Side-chain replacements in a minibinder against an HPt domain

The target is an HPt domain-containing protein from Bdellovibrionota, and the sequence used may be only one domain of it.

Target sequence: MLILIFTRSTPISSLKNIPEELLPLIPGYLENRSKELLELRSLVSSNDLEGIKKIGHKLAGNAGSYGLPELGAIGAKLEESVIMDNINSLLNEYESLLKNYQEDISKL

Starting binder, 94 residues: DKDDDDDDDSKRKRNRRKRYYKIKRLIKALQKAINNLKYKLKNLNEEDDKGKDKDKKKKKKKKKERLEDALEDLQEELENYEKALDDEFDDDDD

Modelled complex:
């Protein structure tokens, strides 16, 4: 029996919700987020929860303004997290989102 | 290939125009991001707390703080680009 799973035939861009007039800001914003990911991993290594909460607070506040609400959701979770294993899982999600966004920008 | 010689001045004019246009695009983009954020804050401020649900009130206050801090950062970034535009391109108009 052949099972044909209907999949979307059109590509899905993770940047599709960003208005065109905001696109000039996105490459610089994402580059800064990649630097912040490195800083977050360093803060985890030093058990600096206050530093992690501060970065999470800023990410939760600014990402929606750039049309990237999924990063904002990670920021909110980082701001509220107190367990390093949960924080490490969030950083892996953060890294995956950044990879997808930067792939989408290279296609523009 | 020697038709189009001596292009140091022409190359400088093209690069200067490209940089000017790039900064103007960034300023416009920042202004739109700032306006969107101000609108979100206005809507959030107009939601008076009528209930006694302390968890809902705490979440609203934290969301407001996040957006207010983001607005300050965006306004500072805009000011930096506006200053860069003035410093680099405004000297010859006076």
């Amino acid at each position: 029996m052949l099972i044909l799973i209907f999949t979307r035939s059109t590509p899905i861009s993770s940047l599709k919700n960003i208005p065109e007039e905001l696109l000039p800001l996105i490459p610089g914003y994402l580059e800064n987020r990649s630097k912040e990911l490195l800083e977050l991993r360093s803060l985890v290594s030093s058990n600096d929860l206050e530093g992690i909460k501060k970065i999470g607070h800023k990410l939760a506040g600014n990402a929606g303004s750039y049309g990237l609400p999924e990063l904002g959701a990670i920021g909110a979770k980082l701001e509220e997290s107190v367990i390093m294993d949960n924080i490490n899982s969030l950083l892996n999600e953060y890294e995956s989102l950044l990879k997808n966004y930067q792939e989408d920008i290279s296609k523009l | 290939d020697k038709d189009d010689d001596d292009d140091d001045d022409s190359k400088r004019k093209r690069n200067r125009r490209k940089r000017y246009y790039k900064i103007k695009r960034l300023i416009k983009a920042l202004q739109k991001a700032i306006n969107n954020l101000k609108y979100k804050l206005k809507n959030l401020n107009e939601e008076d707390d009528k209930g006694k649900d302390k968890d809902k009130k705490k979440k609203k206050k934290k969301k407001k703080e996040r957006l207010e801090d983001a607005l300050e950062d965006l306004q500072e970034e805009l000011e930096n680009y506006e200053k860069a535009l003035d410093d680099e391109f405004d000297d010859d108009d006076d």

The site lay on the target's helices. Binder helix 1 met a nonpolar patch at target L22, P24 and L25, while helix 2 ran from target Y66, N62 and G61 toward H57, E79 and E80. All structures and binding outcomes here were computed, and none was measured. Each variant was built on the best design so far, called the incumbent, and compared with it.

K32I/A33I/K61N ranked better than the start and became the incumbent. On helix 1, binder A33 had only grazed target L22 and S65, whereas I33 rested against L22, L25, S65 and Y66. Binder I32 kept the lysine's contact with target L22 and added E21, and binder A29 also reached L22. Position 61 made no lasting contact either way. The isoleucines probably buried more nonpolar surface, though their contributions were not separated.

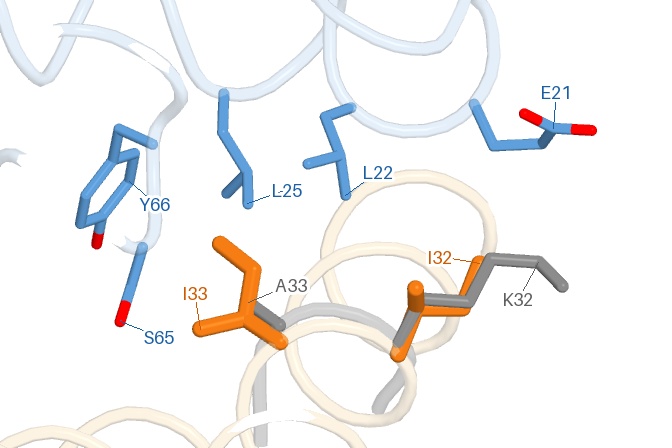
Binder A33I and K32I beside target E21, L22, L25, S65 and Y66, with old side chains gray, new ones orange and target residues blue. Here and below, any dashes link polar atoms that lie close in one sampled model; the description keeps to bonds found in a majority of the models.

L26K/A70P ranked far worse. Binder K26 still lay against target P24 and L25, but brought a charge to a nonpolar patch. On helix 2, binder A70 had covered target G61 and N62, and the proline, which tends to distort a helix, kept only N62. Binder R66 lost target A76 and E80, and binder I33 lost target L25, although binder K62 gained a salt bridge to E80.

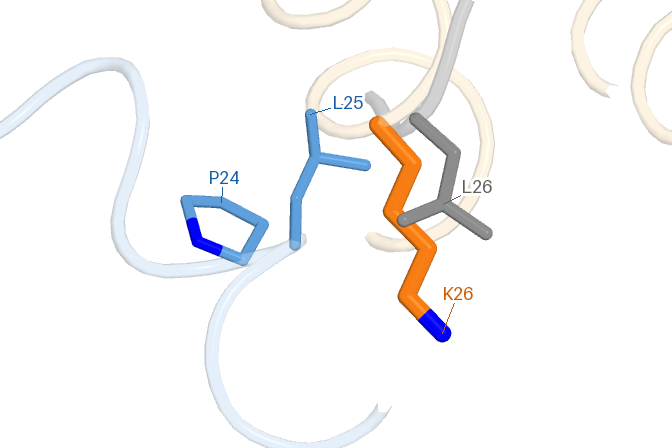
Binder L26K beside target P24 and L25.

A29I/I33V/K62R was expected to be a much weaker binder. Binder I29 added target P24 to the alanine's contacts, but V33 retained only L22, and binder I32 came away from target E21 and L22. The salt bridge from binder position 62 moved from target E79 to E80. Extra bulk at 29 may have propped helix 1 away while the shorter valine reached less far.

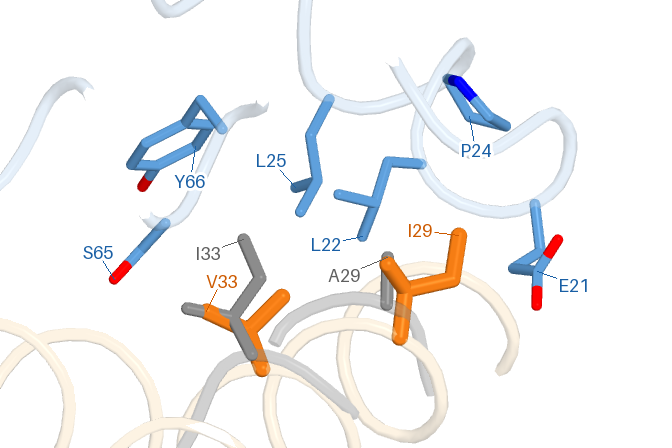
Binder A29I and I33V with target E21, L22, P24, L25, S65 and Y66.

R25Q/L30M/R66K was expected to reduce affinity sharply. Binder Q25 and M30 kept their predecessors' contacts with target P24 and L25, respectively. Binder R66 had lain along target H57, A60 and A76 while pairing with E79 and E80; lysine gave up A76 and E80, and binder K62 lost its bridge to E79. Arginine's longer reach and broad guanidinium group plausibly served the acidic pair better.

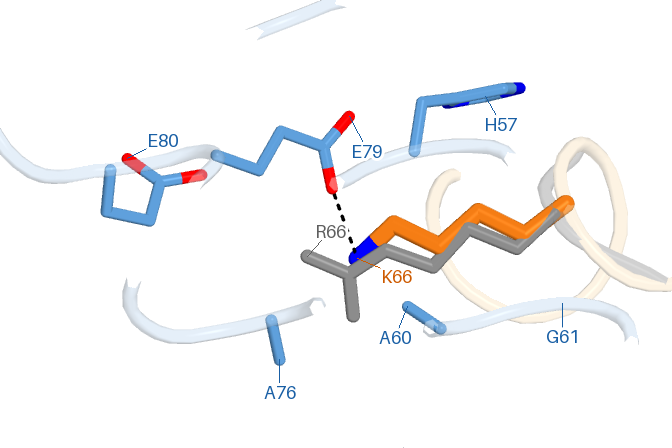
Binder R66K among target H57, A60, G61, A76, E79 and E80.

D5I/E46K ranked about the same, so the incumbent stayed. Neither helix 1 position held a persistent contact with the target before or after, which probably explained why removing two negative charges mattered so little.

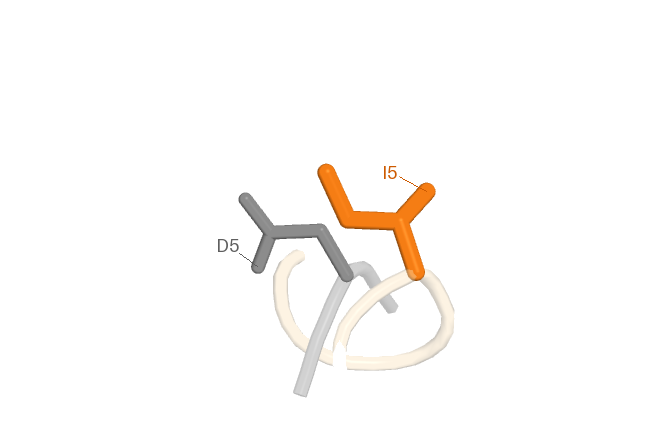
Binder D5I, with no target residue near enough to draw.

N15L/D94N left expected affinity essentially unchanged and was not kept. Binder position 15 on helix 1 and position 94 in the terminal loop both stayed off the interface, so the new leucine had no target surface to bury.

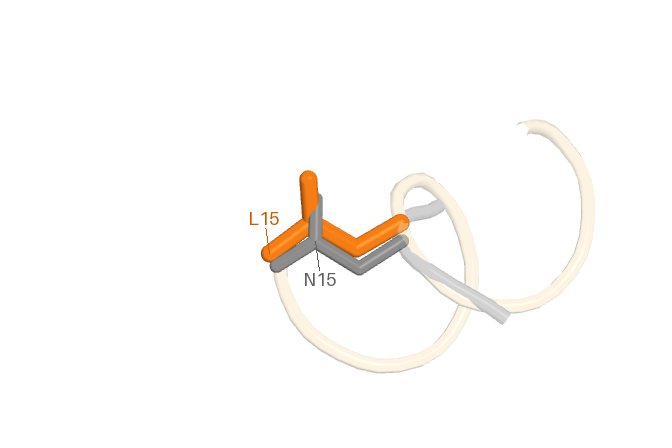
Binder N15L, with no target residue within drawing range.

L37V/A70I ranked far below the incumbent. Binder L37 on helix 1 had only brushed target S65, while A70 had sat against G61 and N62. The variant could not be placed reliably on the target, leaving its contacts unknown. Glycine lets a neighboring helix come very close, so an isoleucine facing target G61 may have been too bulky.

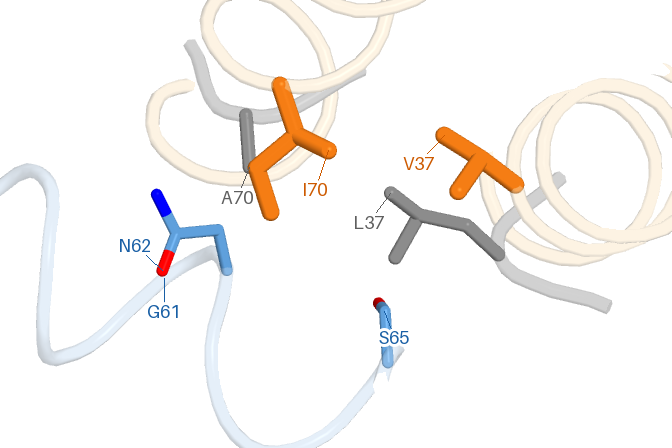
Binder A70I and L37V near target G61, N62 and S65.

L37I/D73N was expected to be a weaker binder. Binder I37 made fuller contact with target S65 than leucine had, but binder I33 lost S65 and binder L67 lost target G61. Position 73 on helix 2 remained at the fringe of target K58, now without a complementary charge. The new contact seemed to come at the expense of existing ones.

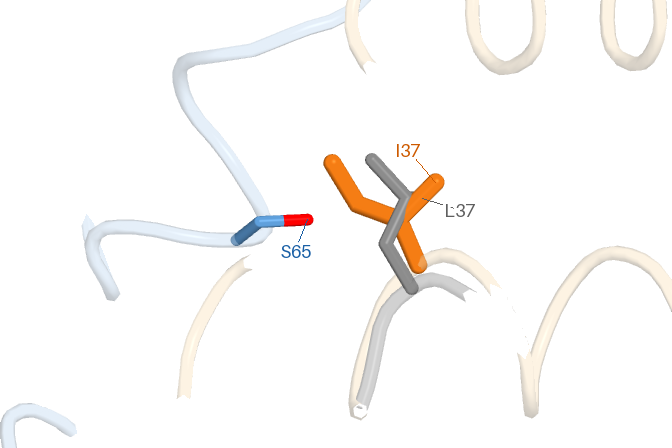
Binder L37I next to target S65.

With L26F/I33V/A70V, the ranking was far worse. Binder F26 held target L25 but not P24, and V33 again kept only L22. Binder V70 still met target G61 and N62, yet on either side of it binder D69 no longer lay against target H57 and binder L74 left target Y66. The larger residue at 70 may have lifted helix 2, compounding the losses on helix 1.

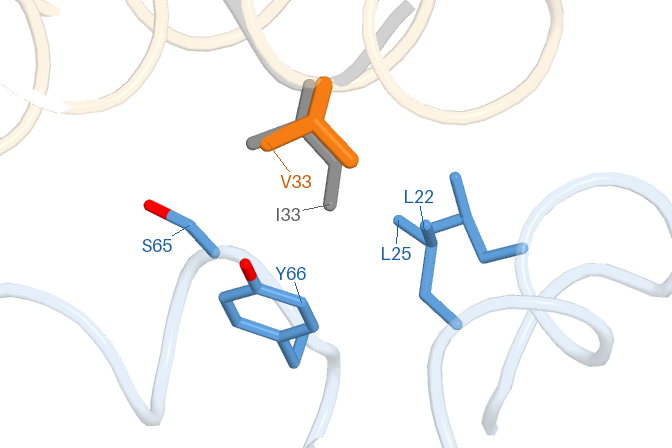
Binder I33V facing target L22, L25, S65 and Y66.

A29V/E65R/L67A was expected to reduce affinity greatly. In the incumbent, binder A29 had nestled against target L22 and L25, while on helix 2 E65 had skimmed target H57 and L67 had covered G61. No dependable binding arrangement emerged for the variant. Crowding at 29 and lost cover at 67 were both possible causes.

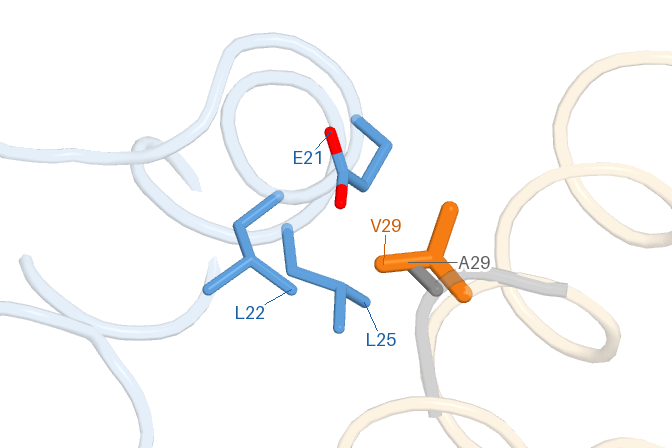
Binder A29V alongside target E21, L22 and L25.

A29L/L74Y/E77P also ranked far worse, and its position on the target was uncertain. Binder L74 had rested on target Y66, with E77 at that ring's edge. The variant enlarged position 29, added a hydroxyl at 74 and put a proline within helix 2, any of which could have disturbed the fit.

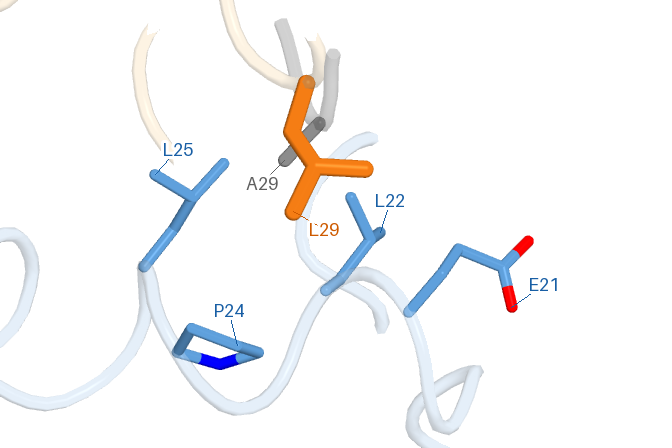
Binder A29L near target E21, L22, P24 and L25.

A29Q/I33H/L67F was expected to bind far more weakly. It put polar side chains where binder A29 and I33 had met target L22 and L25, and a rigid ring where binder L67 had met target G61. With no trustworthy model of the complex, a mismatch in polarity or size could only be inferred.

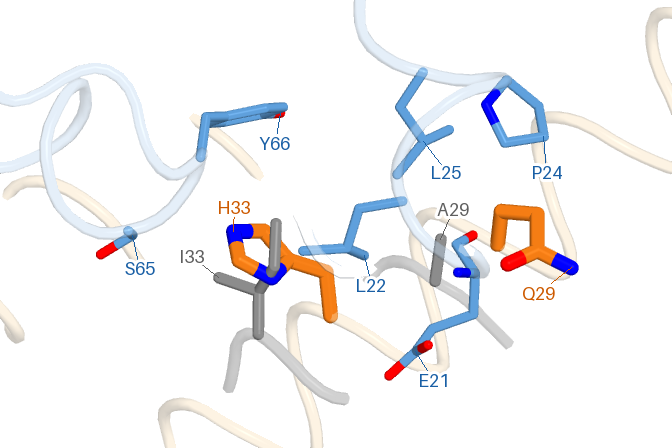
Binder I33H and A29Q with target E21, L22, P24, L25, S65 and Y66.

L37R/E65D/L74E ranked much worse. Each new side chain formed hydrogen bonds: binder R37 to target S65 and the G61 backbone, binder D65 to target H57, and binder E74 to target Y66, where leucine had made nonpolar contact. Binder R66 gained target G61 but lost A76 and E80, and binder K62 lost E79. The new bonds apparently did not repay the lost salt bridges and the cost of drawing charged groups out of water.

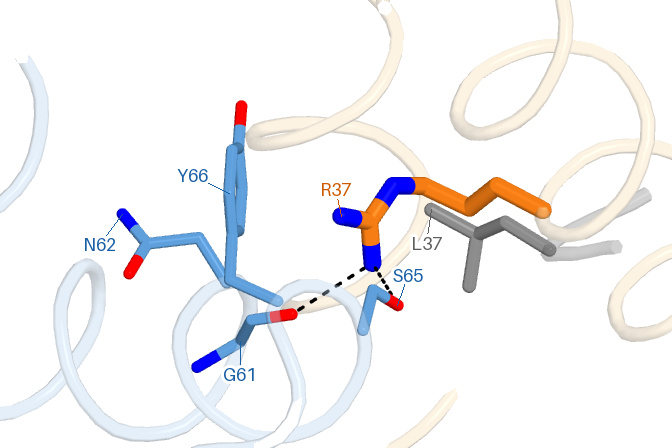
Binder L37R beside target G61, N62, S65 and Y66.

Y39K/F89Y ranked level with the incumbent, which was retained. Binder positions 39 on helix 1 and 89 on helix 2 did not engage the target with either side chain, consistent with the unchanged prediction.

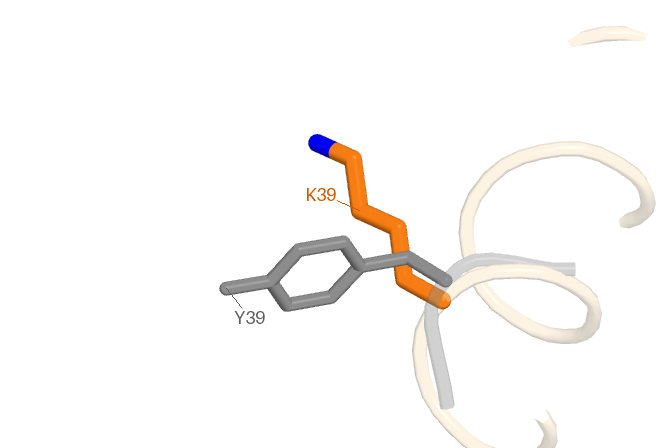
Binder Y39K, too far from the target for any of its residues to be drawn.

I32Y/R66N/L67K was expected to be a far weaker binder. Binder Y32 kept target L22 and exchanged E21 for P19. Short, neutral N66 lost the arginine's salt bridges and only just reached target H57 and G61, while binder K67 gave up the leucine's contact with G61. These helix 2 losses were the likelier cause.

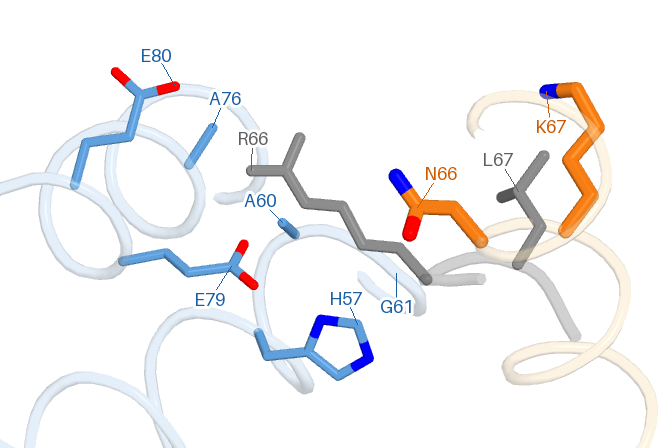
Binder R66N and L67K with target H57, A60, G61, A76, E79 and E80.

For L26I/E65K/R66S, a large drop in affinity was expected. Binder I26 lost target P24, while K65 settled more fully against target H57. Binder S66 hydrogen-bonded to H57, including its backbone, but the salt bridges to target E79 and E80 disappeared, as did that from binder K62. Closer attachment to the histidine seemed a poor substitute for pairing with the glutamates.

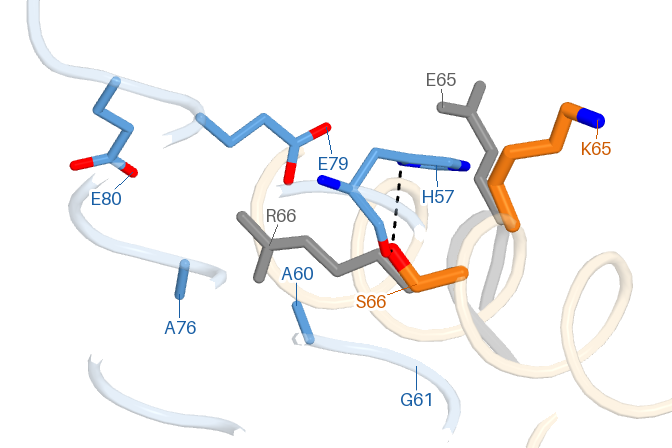
Binder R66S and E65K among target H57, A60, G61, A76, E79 and E80.

A29G/L74F was expected to enhance affinity and became the new incumbent. Binder L74 had touched only target Y66, whereas F74 spread across N62, S65 and Y66. Binder G29 made only light contact with target E21, L22 and L25, and binder I33 lost L25. The ring's broader nonpolar coverage was a plausible source of the gain, with glycine either tolerated or easing a tight spot. Tyrosine at 74 had fared badly, but in the company of a bulky residue at 29 and a proline, so it was no clean test of a ring.

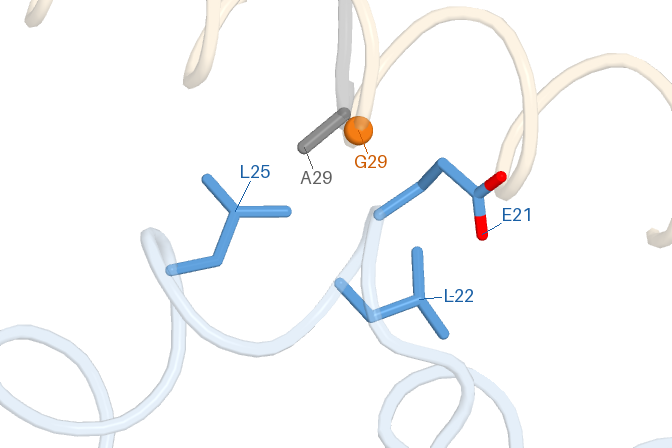
Binder A29G opposite target E21, L22 and L25.

I33S/K62D/D69S ranked far worse than this incumbent and yielded no reliable complex. Binder I33 had contacted target L22, S65 and Y66, binder K62 had paired with target E79, and binder D69 had hydrogen-bonded to target H57. The serines probably weakened those contacts, while aspartate at 62 would be expected to repel E79.

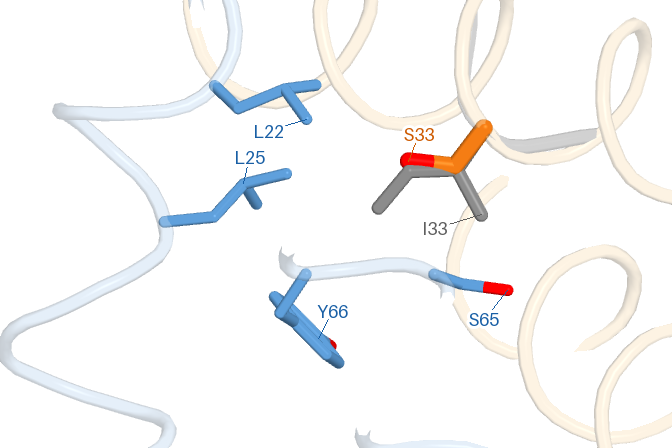
Binder I33S with target L22, L25, S65 and Y66, the variant being laid onto the earlier design's pose.

The best design overall carried A29G/K32I/A33I/K61N/L74F. It ranked better than the start, and its interface was predicted with confidence.

Final sequence: DKDDDDDDDSKRKRNRRKRYYKIKRLIKGLQIIINNLKYKLKNLNEEDDKGKDKDKKKKKNKKKERLEDALEDFQEELENYEKALDDEFDDDDD

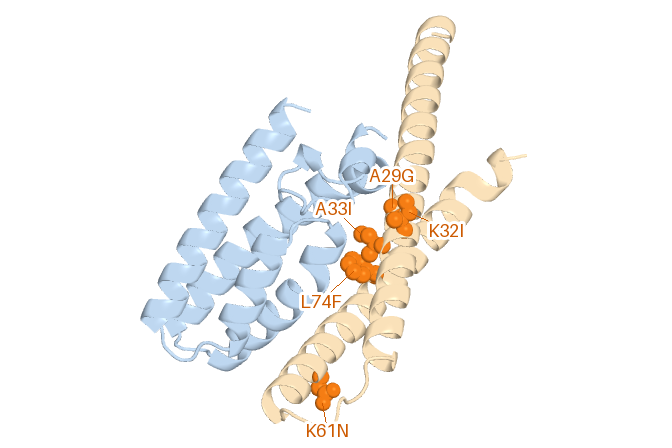
The whole final complex, with the target pale blue, the binder pale orange and side chains that differ from the start as orange spheres.

Because replacements always came in groups, the preferences at single positions remained inferences. On binder helix 1, the predictions favored nonpolar cover for the target's E21 to L25 stretch: leucines at 26 and 30 and isoleucines at 32 and 33, the last also reaching target S65 and Y66. They favored glycine or alanine at 29, since every variant with something larger there ranked far worse.

On binder helix 2, they favored leucine at 67 and a small alanine at 70 over target G61, and phenylalanine at 74 against target N62, S65 and Y66. Charge was favored where it had a partner: binder R66 with target E79 and E80, binder K62 with target E79, and binder D73 with target K58, alongside the hydrogen bond from binder D69 to target H57. The predictions argued against bulk at 29 or 70, smaller or polar residues at 33, replacing R66, prolines in helix 2, and trading nonpolar contacts and salt bridges for new hydrogen bonds. Variants changed only away from the interface made little predicted difference.